# An antibody Fv against a DUF5133 domain-containing protein

Target sequence: MLMAHPAVLKNLIEQYDTLRILHAEDGSPEVQQRMDDVAYTLCVATGTRDVDAALIAARHQLPGARPEDDSLLTTT

Starting Fv, numbered sequentially along its heavy (H:) and light (L:) chains: VH: EVKLEESGGGLVQPGGSMKLSCVASRFDITLAFMNWVRQSPEKGLEWVAQIFPNILGAATHYAESVKGRFTISRDDSKSSVYLQMNNLRAEDTGIYYCTGGRFKNWGQGTLVTVSA VL: DIVMTQAAPSVPVTPGESVSISCRSSKSLLDKHGIIDLYWFLQRPGQSPQLLIYRASNRFSGVPDRFSGSGSGTAFTLRISRVEAEDVGVYYCMQTLEYPFTFGAGTKLELK

Predicted complex (target, then binder):
Amino acid sequence: MLMAHPAVLKNLIEQYDTLRILHAEDGSPEVQQRMDDVAYTLCVATGTRDVDAALIAARHQLPGARPEDDSLLTTT
Amino acid sequence: EVKLEESGGGLVQPGGSMKLSCVASRFDITLAFMNWVRQSPEKGLEWVAQIFPNILGAATHYAESVKGRFTISRDDSKSSVYLQMNNLRAEDTGIYYCTGGRFKNWGQGTLVTVSA
Amino acid sequence: DIVMTQAAPSVPVTPGESVSISCRSSKSLLDKHGIIDLYWFLQRPGQSPQLLIYRASNRFSGVPDRFSGSGSGTAFTLRISRVEAEDVGVYYCMQTLEYPFTFGAGTKLELK
């Protein structure tokens, strides 16, 4: 599966983080739908099964990735 | 509540063209995968086309029966998805639904009738 | 194309009874991540389809717990316990493992 370009991954992570904060403050069906959509888009962009795996994979592709992040991808 | 509304259906002759619109309200489609699904008595429910979010290049996929004749597109600034249908055939007759958010949201459908 | 088969075109039921609706696929729907790409929908008379179950067994938000999905590989079941009058309609399965996405022909649930 082809991973999306790092710039796309960075943008998706930023949107996800913003929506996670908004969802904690406003749990409306509209906010929940947006959160579900960005999470799924991250999964597609990274070829992973869930958003937690997607975030790990995406962060591994960004500048400044830590060796610990690589370890998490290999053990899970 | 979340709402998808299709429009643009109607009667058209074989070989004709028609453009369907789907407008979303209270559903931010920007990061949603959006689809058209049609329904007829003869074929039941039939997936027609999908468009990816713009951030993923708005990639498109089509059922073989419509490939080359139909074009799905999106305009996120208008919260809209479109289906341009060219060279229509009798077998394209049906109710066309817009659906997205991984098939969680469906419109009420718009009827397309292709008849001489 | 993956063919989705719902062998029963209709099932009569008495309110309060339980019913099972079957769906089979021509190919395993288990993807490389261990996810089963199978959906169930209900279409009530005069309405558009509505999502009931995703990933074979997950109930969509707001769907009553009398609906449950099960199965793996190529054989799937939707169970409806204590059927109510509002459950009347046509039930469809759909796969999203591969393009084109494909639906079963539907199973109509009718009150006796």

All structures and outcomes here are computed predictions of interface quality, untested by experiment.

## The heavy-chain loops along target residues 33 to 44

The first design combined H:Pro53Asp with H:Asn105Met and was inferior by the score to the starting Fv, which remained the working design. H:Asp53 hydrogen-bonded to target Thr41, which the proline had only grazed, but H:Met105 lost the asparagine's hydrogen bond to target Gln33. H:Leu31 also lost its backbone hydrogen bond to Thr41, and H:Ile55 left Val8 and Asn11. New salt bridges to Asp37 and Arg49 apparently did not compensate.

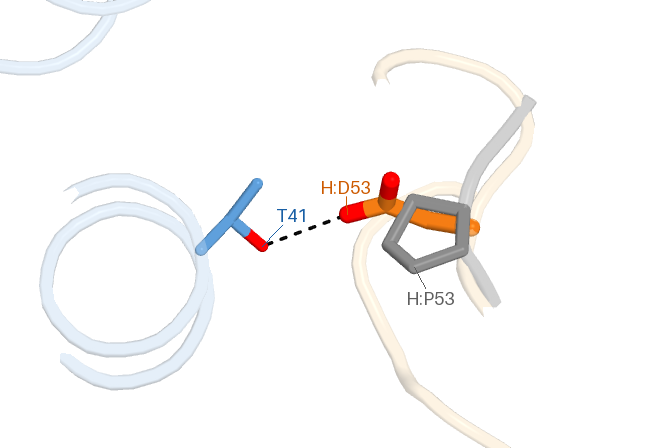
H:Pro53Asp beside Thr41, with the old side chain gray, the new one orange and target residues blue. These views use one predicted model apiece and draw its polar contacts as dashes; a bond that most other predictions lack is treated as absent in the text.

With H:Asp28Glu and H:Gly101Gln, predicted affinity decreased sharply. In CDR-H1, H:Asp28 had packed against target Arg34 and formed a salt bridge with it, whereas the longer glutamate hardly reached it despite having the same charge. In CDR-H3, H:Gln101 packed against Asp37 and Tyr40 and hydrogen-bonded to the Asp37 backbone, where glycine had made little contact. H:Leu56 lost Val44, however, so the added bulk may have displaced the Fv.

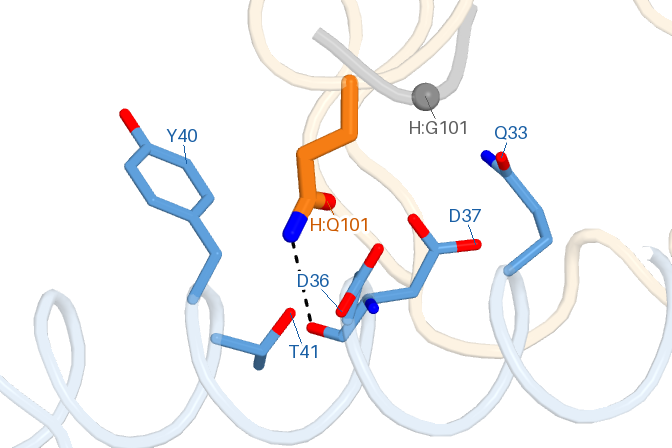
H:Gly101Gln among target Gln33, Asp36, Asp37, Tyr40 and Thr41.

## Contacts with target Val8, Leu12 and Tyr40

The pair H:Ile55Thr and H:Arg102Tyr was predicted to be strongly deleterious, and no reliable complex was obtained. In the working design, H:Ile55 of CDR-H2 lay against target Val8, Asn11 and Leu12, while H:Arg102 rested on Tyr40. Threonine would bring a hydroxyl to a largely nonpolar patch, and tyrosine would replace a flexible cation with a rigid ring.

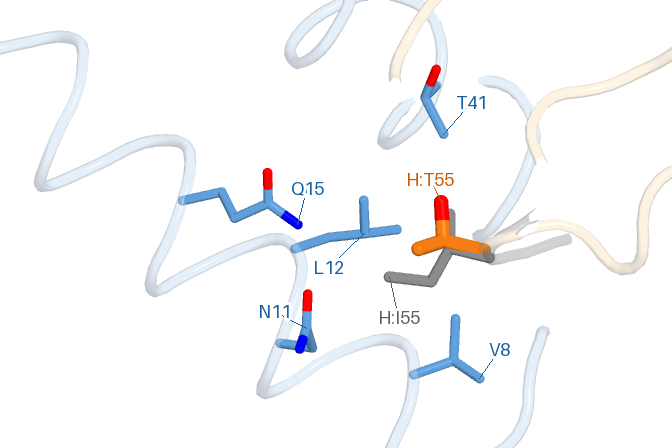
H:Ile55Thr overlaid on the earlier pose, near target Val8, Asn11, Leu12, Gln15 and Thr41.

H:Ile55Phe together with L:His33Asn was far inferior by the score, with the binding mode left uncertain. Phenylalanine kept position 55 hydrophobic but changed its size and shape. In CDR-L1, L:His33 had packed against target Thr48 and Arg49, a loop to which asparagine would offer less surface. Either change could have been responsible.

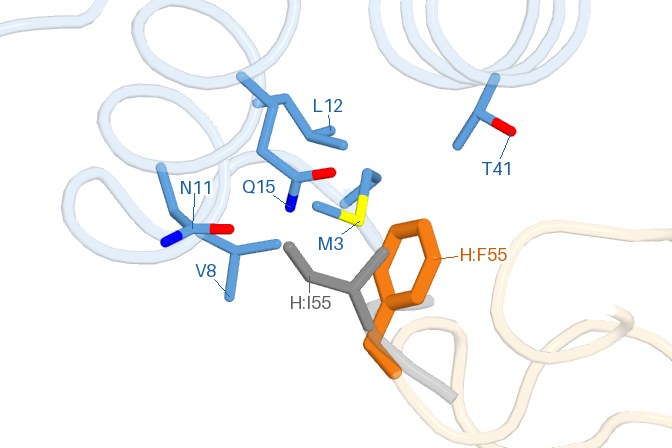
H:Ile55Phe with target Met3, Val8, Asn11, Leu12, Gln15 and Thr41.

## The surface around target Asp36, Asp37 and Thr41

Combining H:Gly101Tyr with H:Lys104Leu greatly decreased predicted affinity and gave no dependable pose. Leucine could not reproduce the salt bridge from H:Lys104 to target Asp36. Tyrosine also placed a large ring where glycine had just brushed Gln33 and Asp37, possibly crowding that helix.

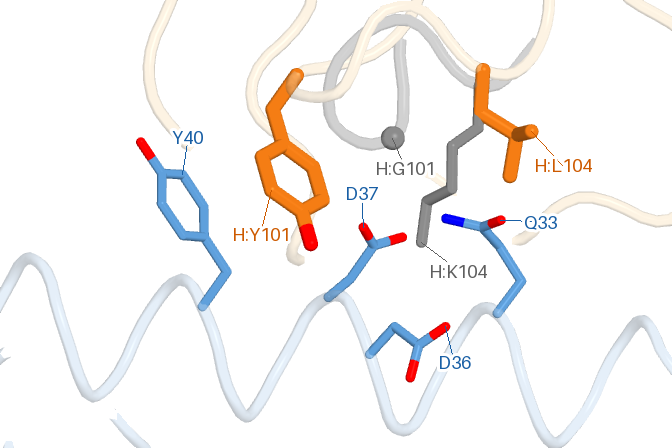
H:Gly101Tyr and H:Lys104Leu superimposed on the earlier pose, with target Gln33, Asp36, Asp37 and Tyr40.

For H:Arg26Leu with H:Gly101Asp, the prediction was again strongly deleterious, and the Fv could not be placed with confidence. H:Arg26 had made only marginal contact with target Glu30, although its charge may have suited this acidic surface. Aspartate at 101 would add both bulk and a repelling charge near Asp37.

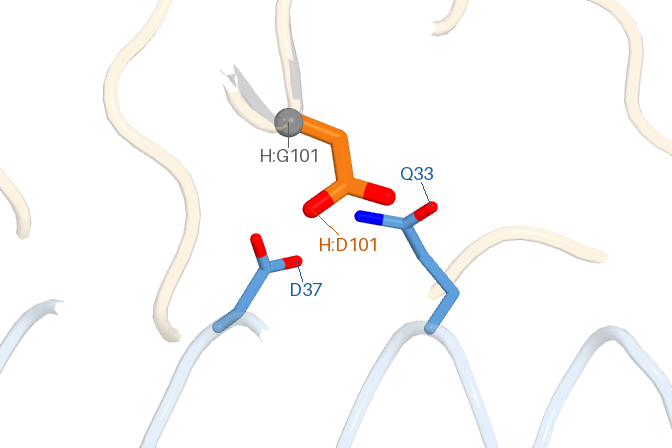
H:Gly101Asp laid onto the earlier pose beside target Gln33 and Asp37.

The design carrying H:Phe33Tyr and H:Arg102Glu was much inferior by the score and lacked a trustworthy pose. H:Phe33 had covered target Tyr40, Thr41 and Val44, where an added hydroxyl might find neither room nor a partner. Glutamate reversed the charge of the other residue on Tyr40, probably an unfavorable change so near Asp36 and Asp37.

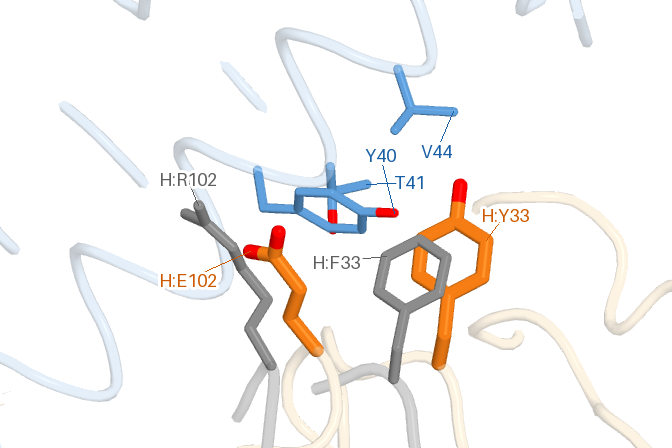
H:Phe33Tyr and H:Arg102Glu with target Tyr40, Thr41 and Val44.

## CDR-H2 and the neighboring loops

Pairing H:Ala32Glu with H:Ile55Phe brought a large decrease in predicted affinity, and the complex was not reliably modelled. The small H:Ala32 had sat at the edge of target Asp37, so glutamate would bring like charges together. Phenylalanine again replaced the isoleucine on Val8, Asn11 and Leu12, but the second substitution obscured its own effect.

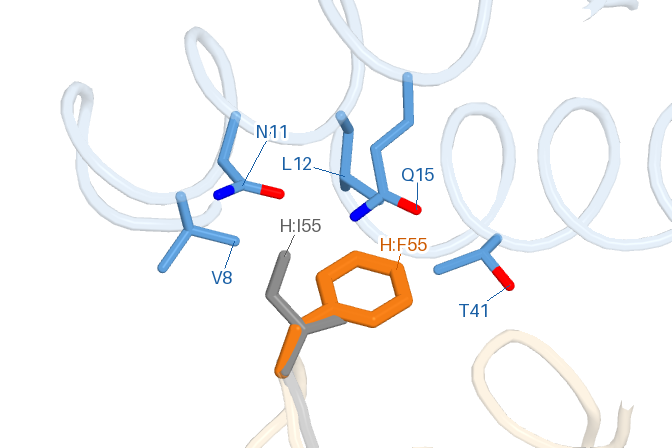
H:Ile55Phe overlaid on the earlier pose, with target Val8, Asn11, Leu12, Gln15 and Thr41.

H:Ile55Lys and H:Lys104Tyr were together predicted to be highly deleterious, leaving no credible pose. The first put a charge where isoleucine had met target Val8 and Leu12, and the second removed the charge that paired with Asp36. Each site plausibly lost the chemistry that suited it.

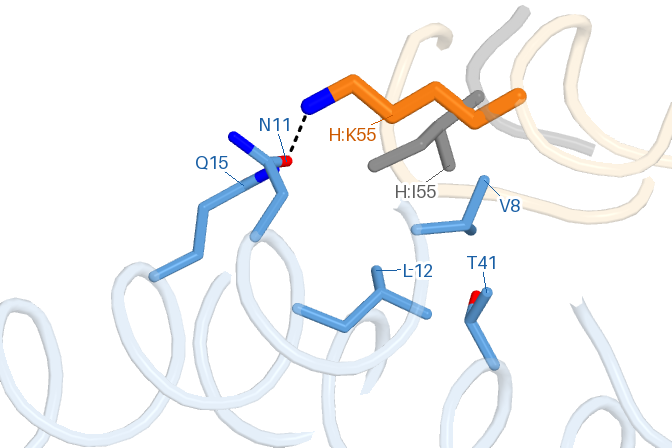
H:Ile55Lys near target Val8, Asn11, Leu12, Gln15 and Thr41.

Predicted affinity fell steeply with H:Phe33Pro and H:Lys104Gly, and the orientation of the Fv was unresolved. Proline lacked the ring surface that had spanned target Tyr40, Thr41 and Val44, while glycine had no side chain to offer Asp36. Both substitutions could also have altered the loop backbones.

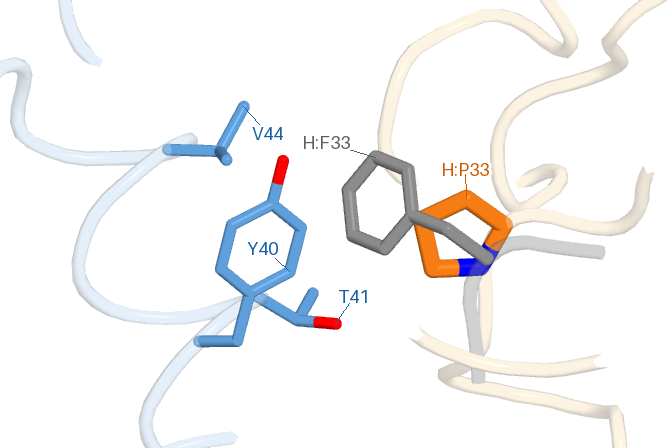
H:Phe33Pro facing target Tyr40, Thr41 and Val44.

## Target residues 40 to 49 and CDR-L1

The substitutions H:Leu56Val and L:His33Thr made a design far inferior by the score, without a well-defined complex. H:Leu56 had packed against target Thr41 and Val44, and L:His33 against Thr48 and Arg49. Both replacements were shorter and branched near the backbone, so they may have fallen short of these partners.

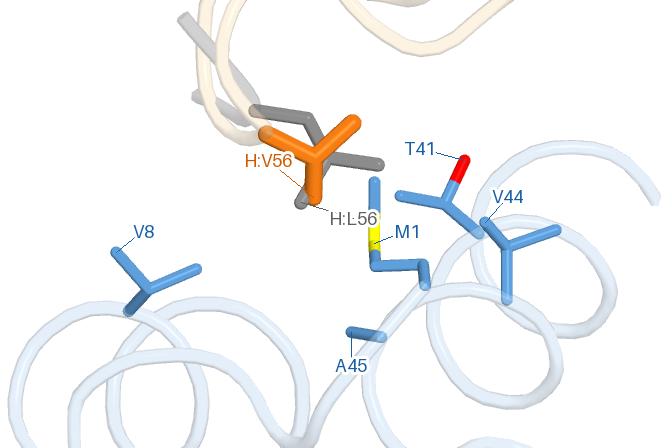
H:Leu56Val with target Met1, Val8, Thr41, Val44 and Ala45.

When H:Phe33Leu was joined with H:Gly101Tyr, predicted affinity decreased greatly and no convincing pose emerged. Leucine preserved hydrophobicity but offered target Tyr40, Thr41 and Val44 less surface than phenylalanine. The tyrosine at 101 could equally have caused the decline by crowding Asp37.

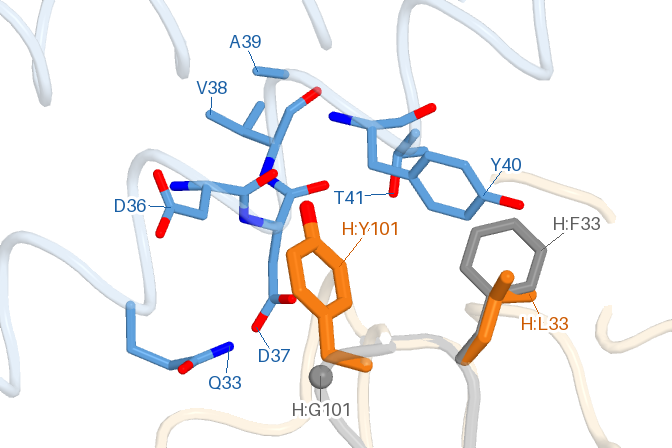
H:Phe33Leu and H:Gly101Tyr placed on the earlier pose, along target Gln33 and Asp36 through Thr41.

H:Pro53Tyr with L:Lys32Arg was predicted to be severely deleterious, and its placement was likewise uncertain. H:Pro53 had scarcely met target Thr41, and L:Lys32 had no persistent contact, so the old contacts explained little. Proline may have supported the loop shape that presented H:Ile55 and H:Leu56, consistent with the earlier result for aspartate.

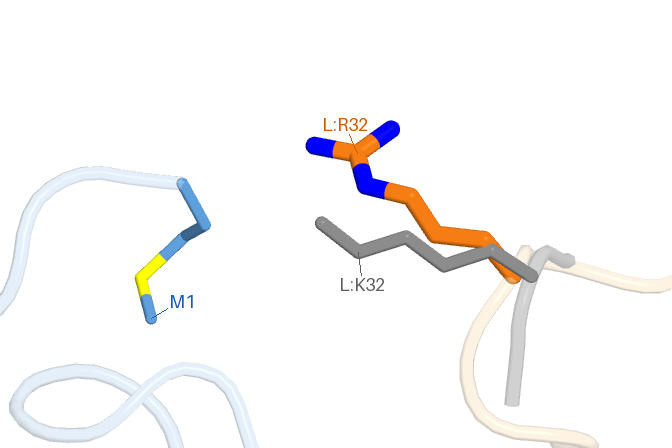
L:Lys32Arg superimposed on the earlier pose, with target Met1.

## CDR-H1 and target Gln15, Gln33 and Asp37

The combination of H:Ala32Gly and H:Phe52Tyr was predicted to be beneficial and became the working design. Both positions stayed peripheral, with 32 grazing target Asp37 and 52 grazing Val44 as before. The new contact was next door, where H:Leu31 packed against Gln15. Glycine may have let CDR-H1 settle differently, although neither substitution was tested alone.

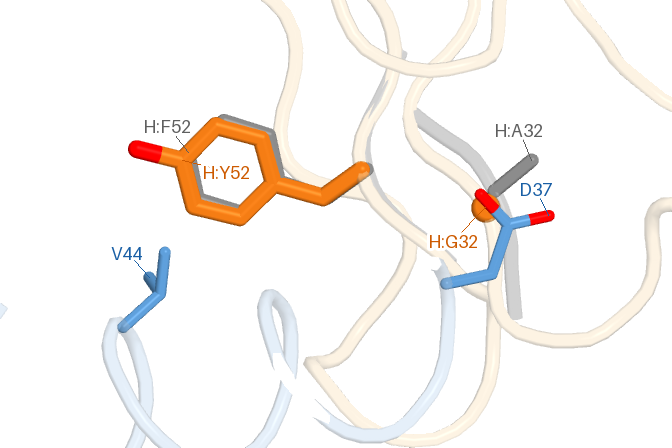
H:Ala32Gly and H:Phe52Tyr with target Asp37 and Val44.

On that background, H:Leu31His and H:Ile55Thr sharply decreased predicted affinity and yielded no reliable pose. H:Leu31 had packed against target Gln15 and Val38, with its backbone hydrogen-bonded to Thr41. Making both it and H:Ile55 more polar probably weakened the modelled packing on Val8, Leu12 and Val38.

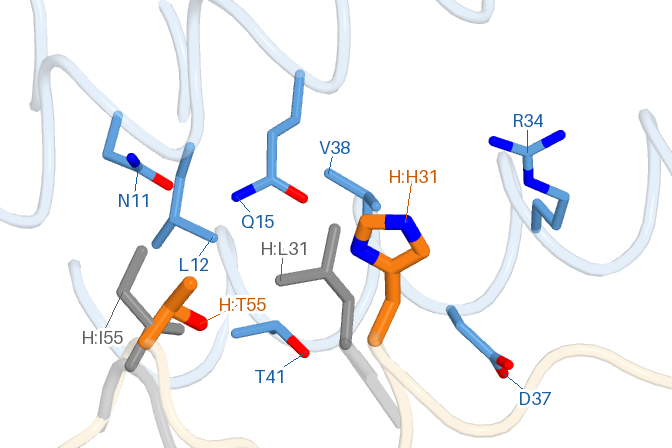
H:Leu31His and H:Ile55Thr with target Asn11, Leu12, Gln15, Arg34, Asp37, Val38 and Thr41.

Introducing H:Leu31Val with H:Gly32Arg gave a design far inferior by the score to the working one. Valine retained target Val38 and the backbone bond to Thr41 but no longer reached Gln15. Arginine packed against Arg34 and Asp37 and formed a salt bridge with Asp37, as did H:Arg102 and H:Lys104. Meanwhile, H:Lys104 lost Asp36 and H:Phe27 lost Gln33. Clustering positive charges on one aspartate seemed a poor exchange for those contacts.

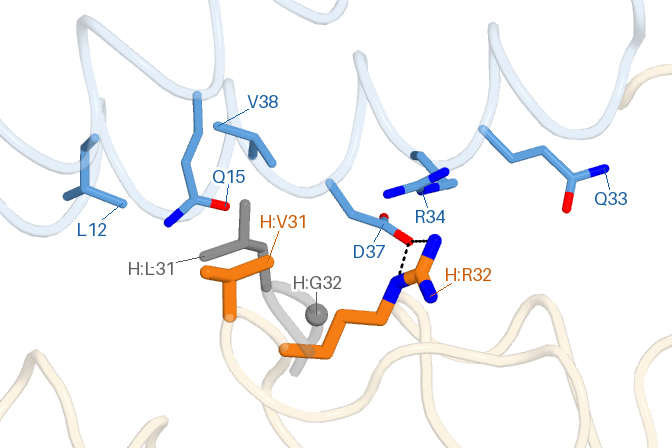
H:Leu31Val and H:Gly32Arg among target Leu12, Gln15, Gln33, Arg34, Asp37 and Val38.

With H:Phe27Leu and L:Phe60Ala, predicted affinity increased, and both were carried forward in the working design. Leucine packed against target Gln33 as phenylalanine had, suggesting that a ring was unnecessary there. Light-chain position 60 had no lasting target contact in either form. L:His33 exchanged a backbone hydrogen bond with Arg49 for a bond to the backbone of Gly47, but the contacts did not clearly account for the gain.

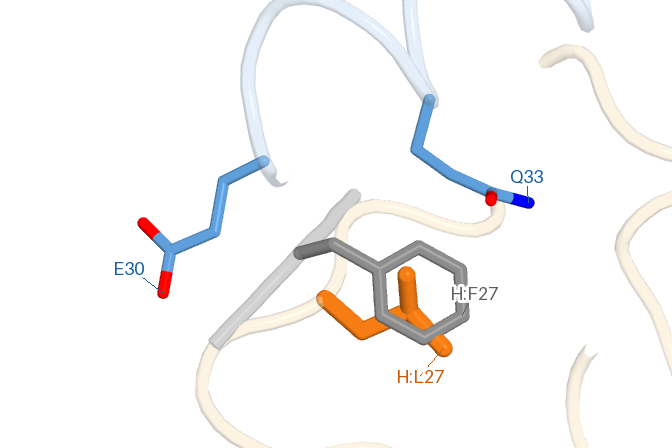
H:Phe27Leu beside target Glu30 and Gln33.

Adding H:Leu31Phe and L:Ala56Val produced a design that was superior by the score, and both were retained. H:Phe31 kept the packing on target Gln15 and Val38 and the backbone bond to Thr41, while also reaching Leu12 and Asp37. The larger nonpolar side chain probably filled the space between these helical segments better, in keeping with the results for valine and histidine. Light-chain position 56 stayed off the target before and after, though an indirect contribution could not be excluded.

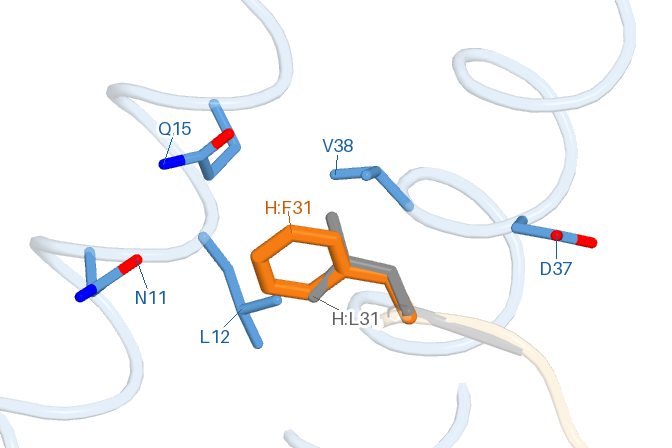
H:Leu31Phe among target Asn11, Leu12, Gln15, Asp37 and Val38.

## The assembled interface

That design was the best overall, with a confidently modelled interface and a predicted affinity far above that of the starting Fv. It carried H:Phe27Leu, H:Leu31Phe, H:Ala32Gly, H:Phe52Tyr, L:Ala56Val and L:Phe60Ala.

Final sequence: VH: EVKLEESGGGLVQPGGSMKLSCVASRLDITFGFMNWVRQSPEKGLEWVAQIYPNILGAATHYAESVKGRFTISRDDSKSSVYLQMNNLRAEDTGIYYCTGGRFKNWGQGTLVTVSA VL: DIVMTQAAPSVPVTPGESVSISCRSSKSLLDKHGIIDLYWFLQRPGQSPQLLIYRVSNRASGVPDRFSGSGSGTAFTLRISRVEAEDVGVYYCMQTLEYPFTFGAGTKLELK

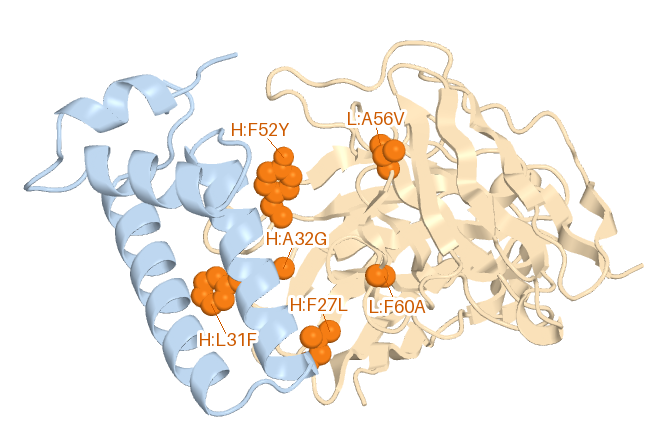
The whole final complex, with the target pale blue, the Fv pale orange and side chains that differ from the start as orange spheres.

Because substitutions came in pairs, preferences at single positions remained inferences. The predictions favored a hydrophobic center: H:Phe31 across target Leu12, Gln15, Asp37 and Val38, H:Phe33 on Tyr40, Thr41 and Val44, H:Ile55 on Val8, Asn11 and Leu12, and H:Leu56 on Thr41 and Val44. Shape seemed to matter too, since even conservative replacements of H:Phe33, H:Ile55 and H:Leu56 appeared only in much inferior designs.

Around that center, they favored keeping the salt bridges from H:Asp28 to Arg34 and H:Lys104 to Asp36, the H:Asn105 hydrogen bond to Gln33, and the packing of H:Leu27 on Gln33 and H:Arg102 on Tyr40. The target loop from Gly47 to Arg49 was best served by L:His33, with L:Ile35 against Arg49.

The predictions also favored H:Pro53, and glycine at heavy-chain positions 32 and 101 beside Asp37. They argued against bulk or charge at those glycines, polar residues in the hydrophobic center, and new salt bridges gained at the cost of existing packing and hydrogen bonds.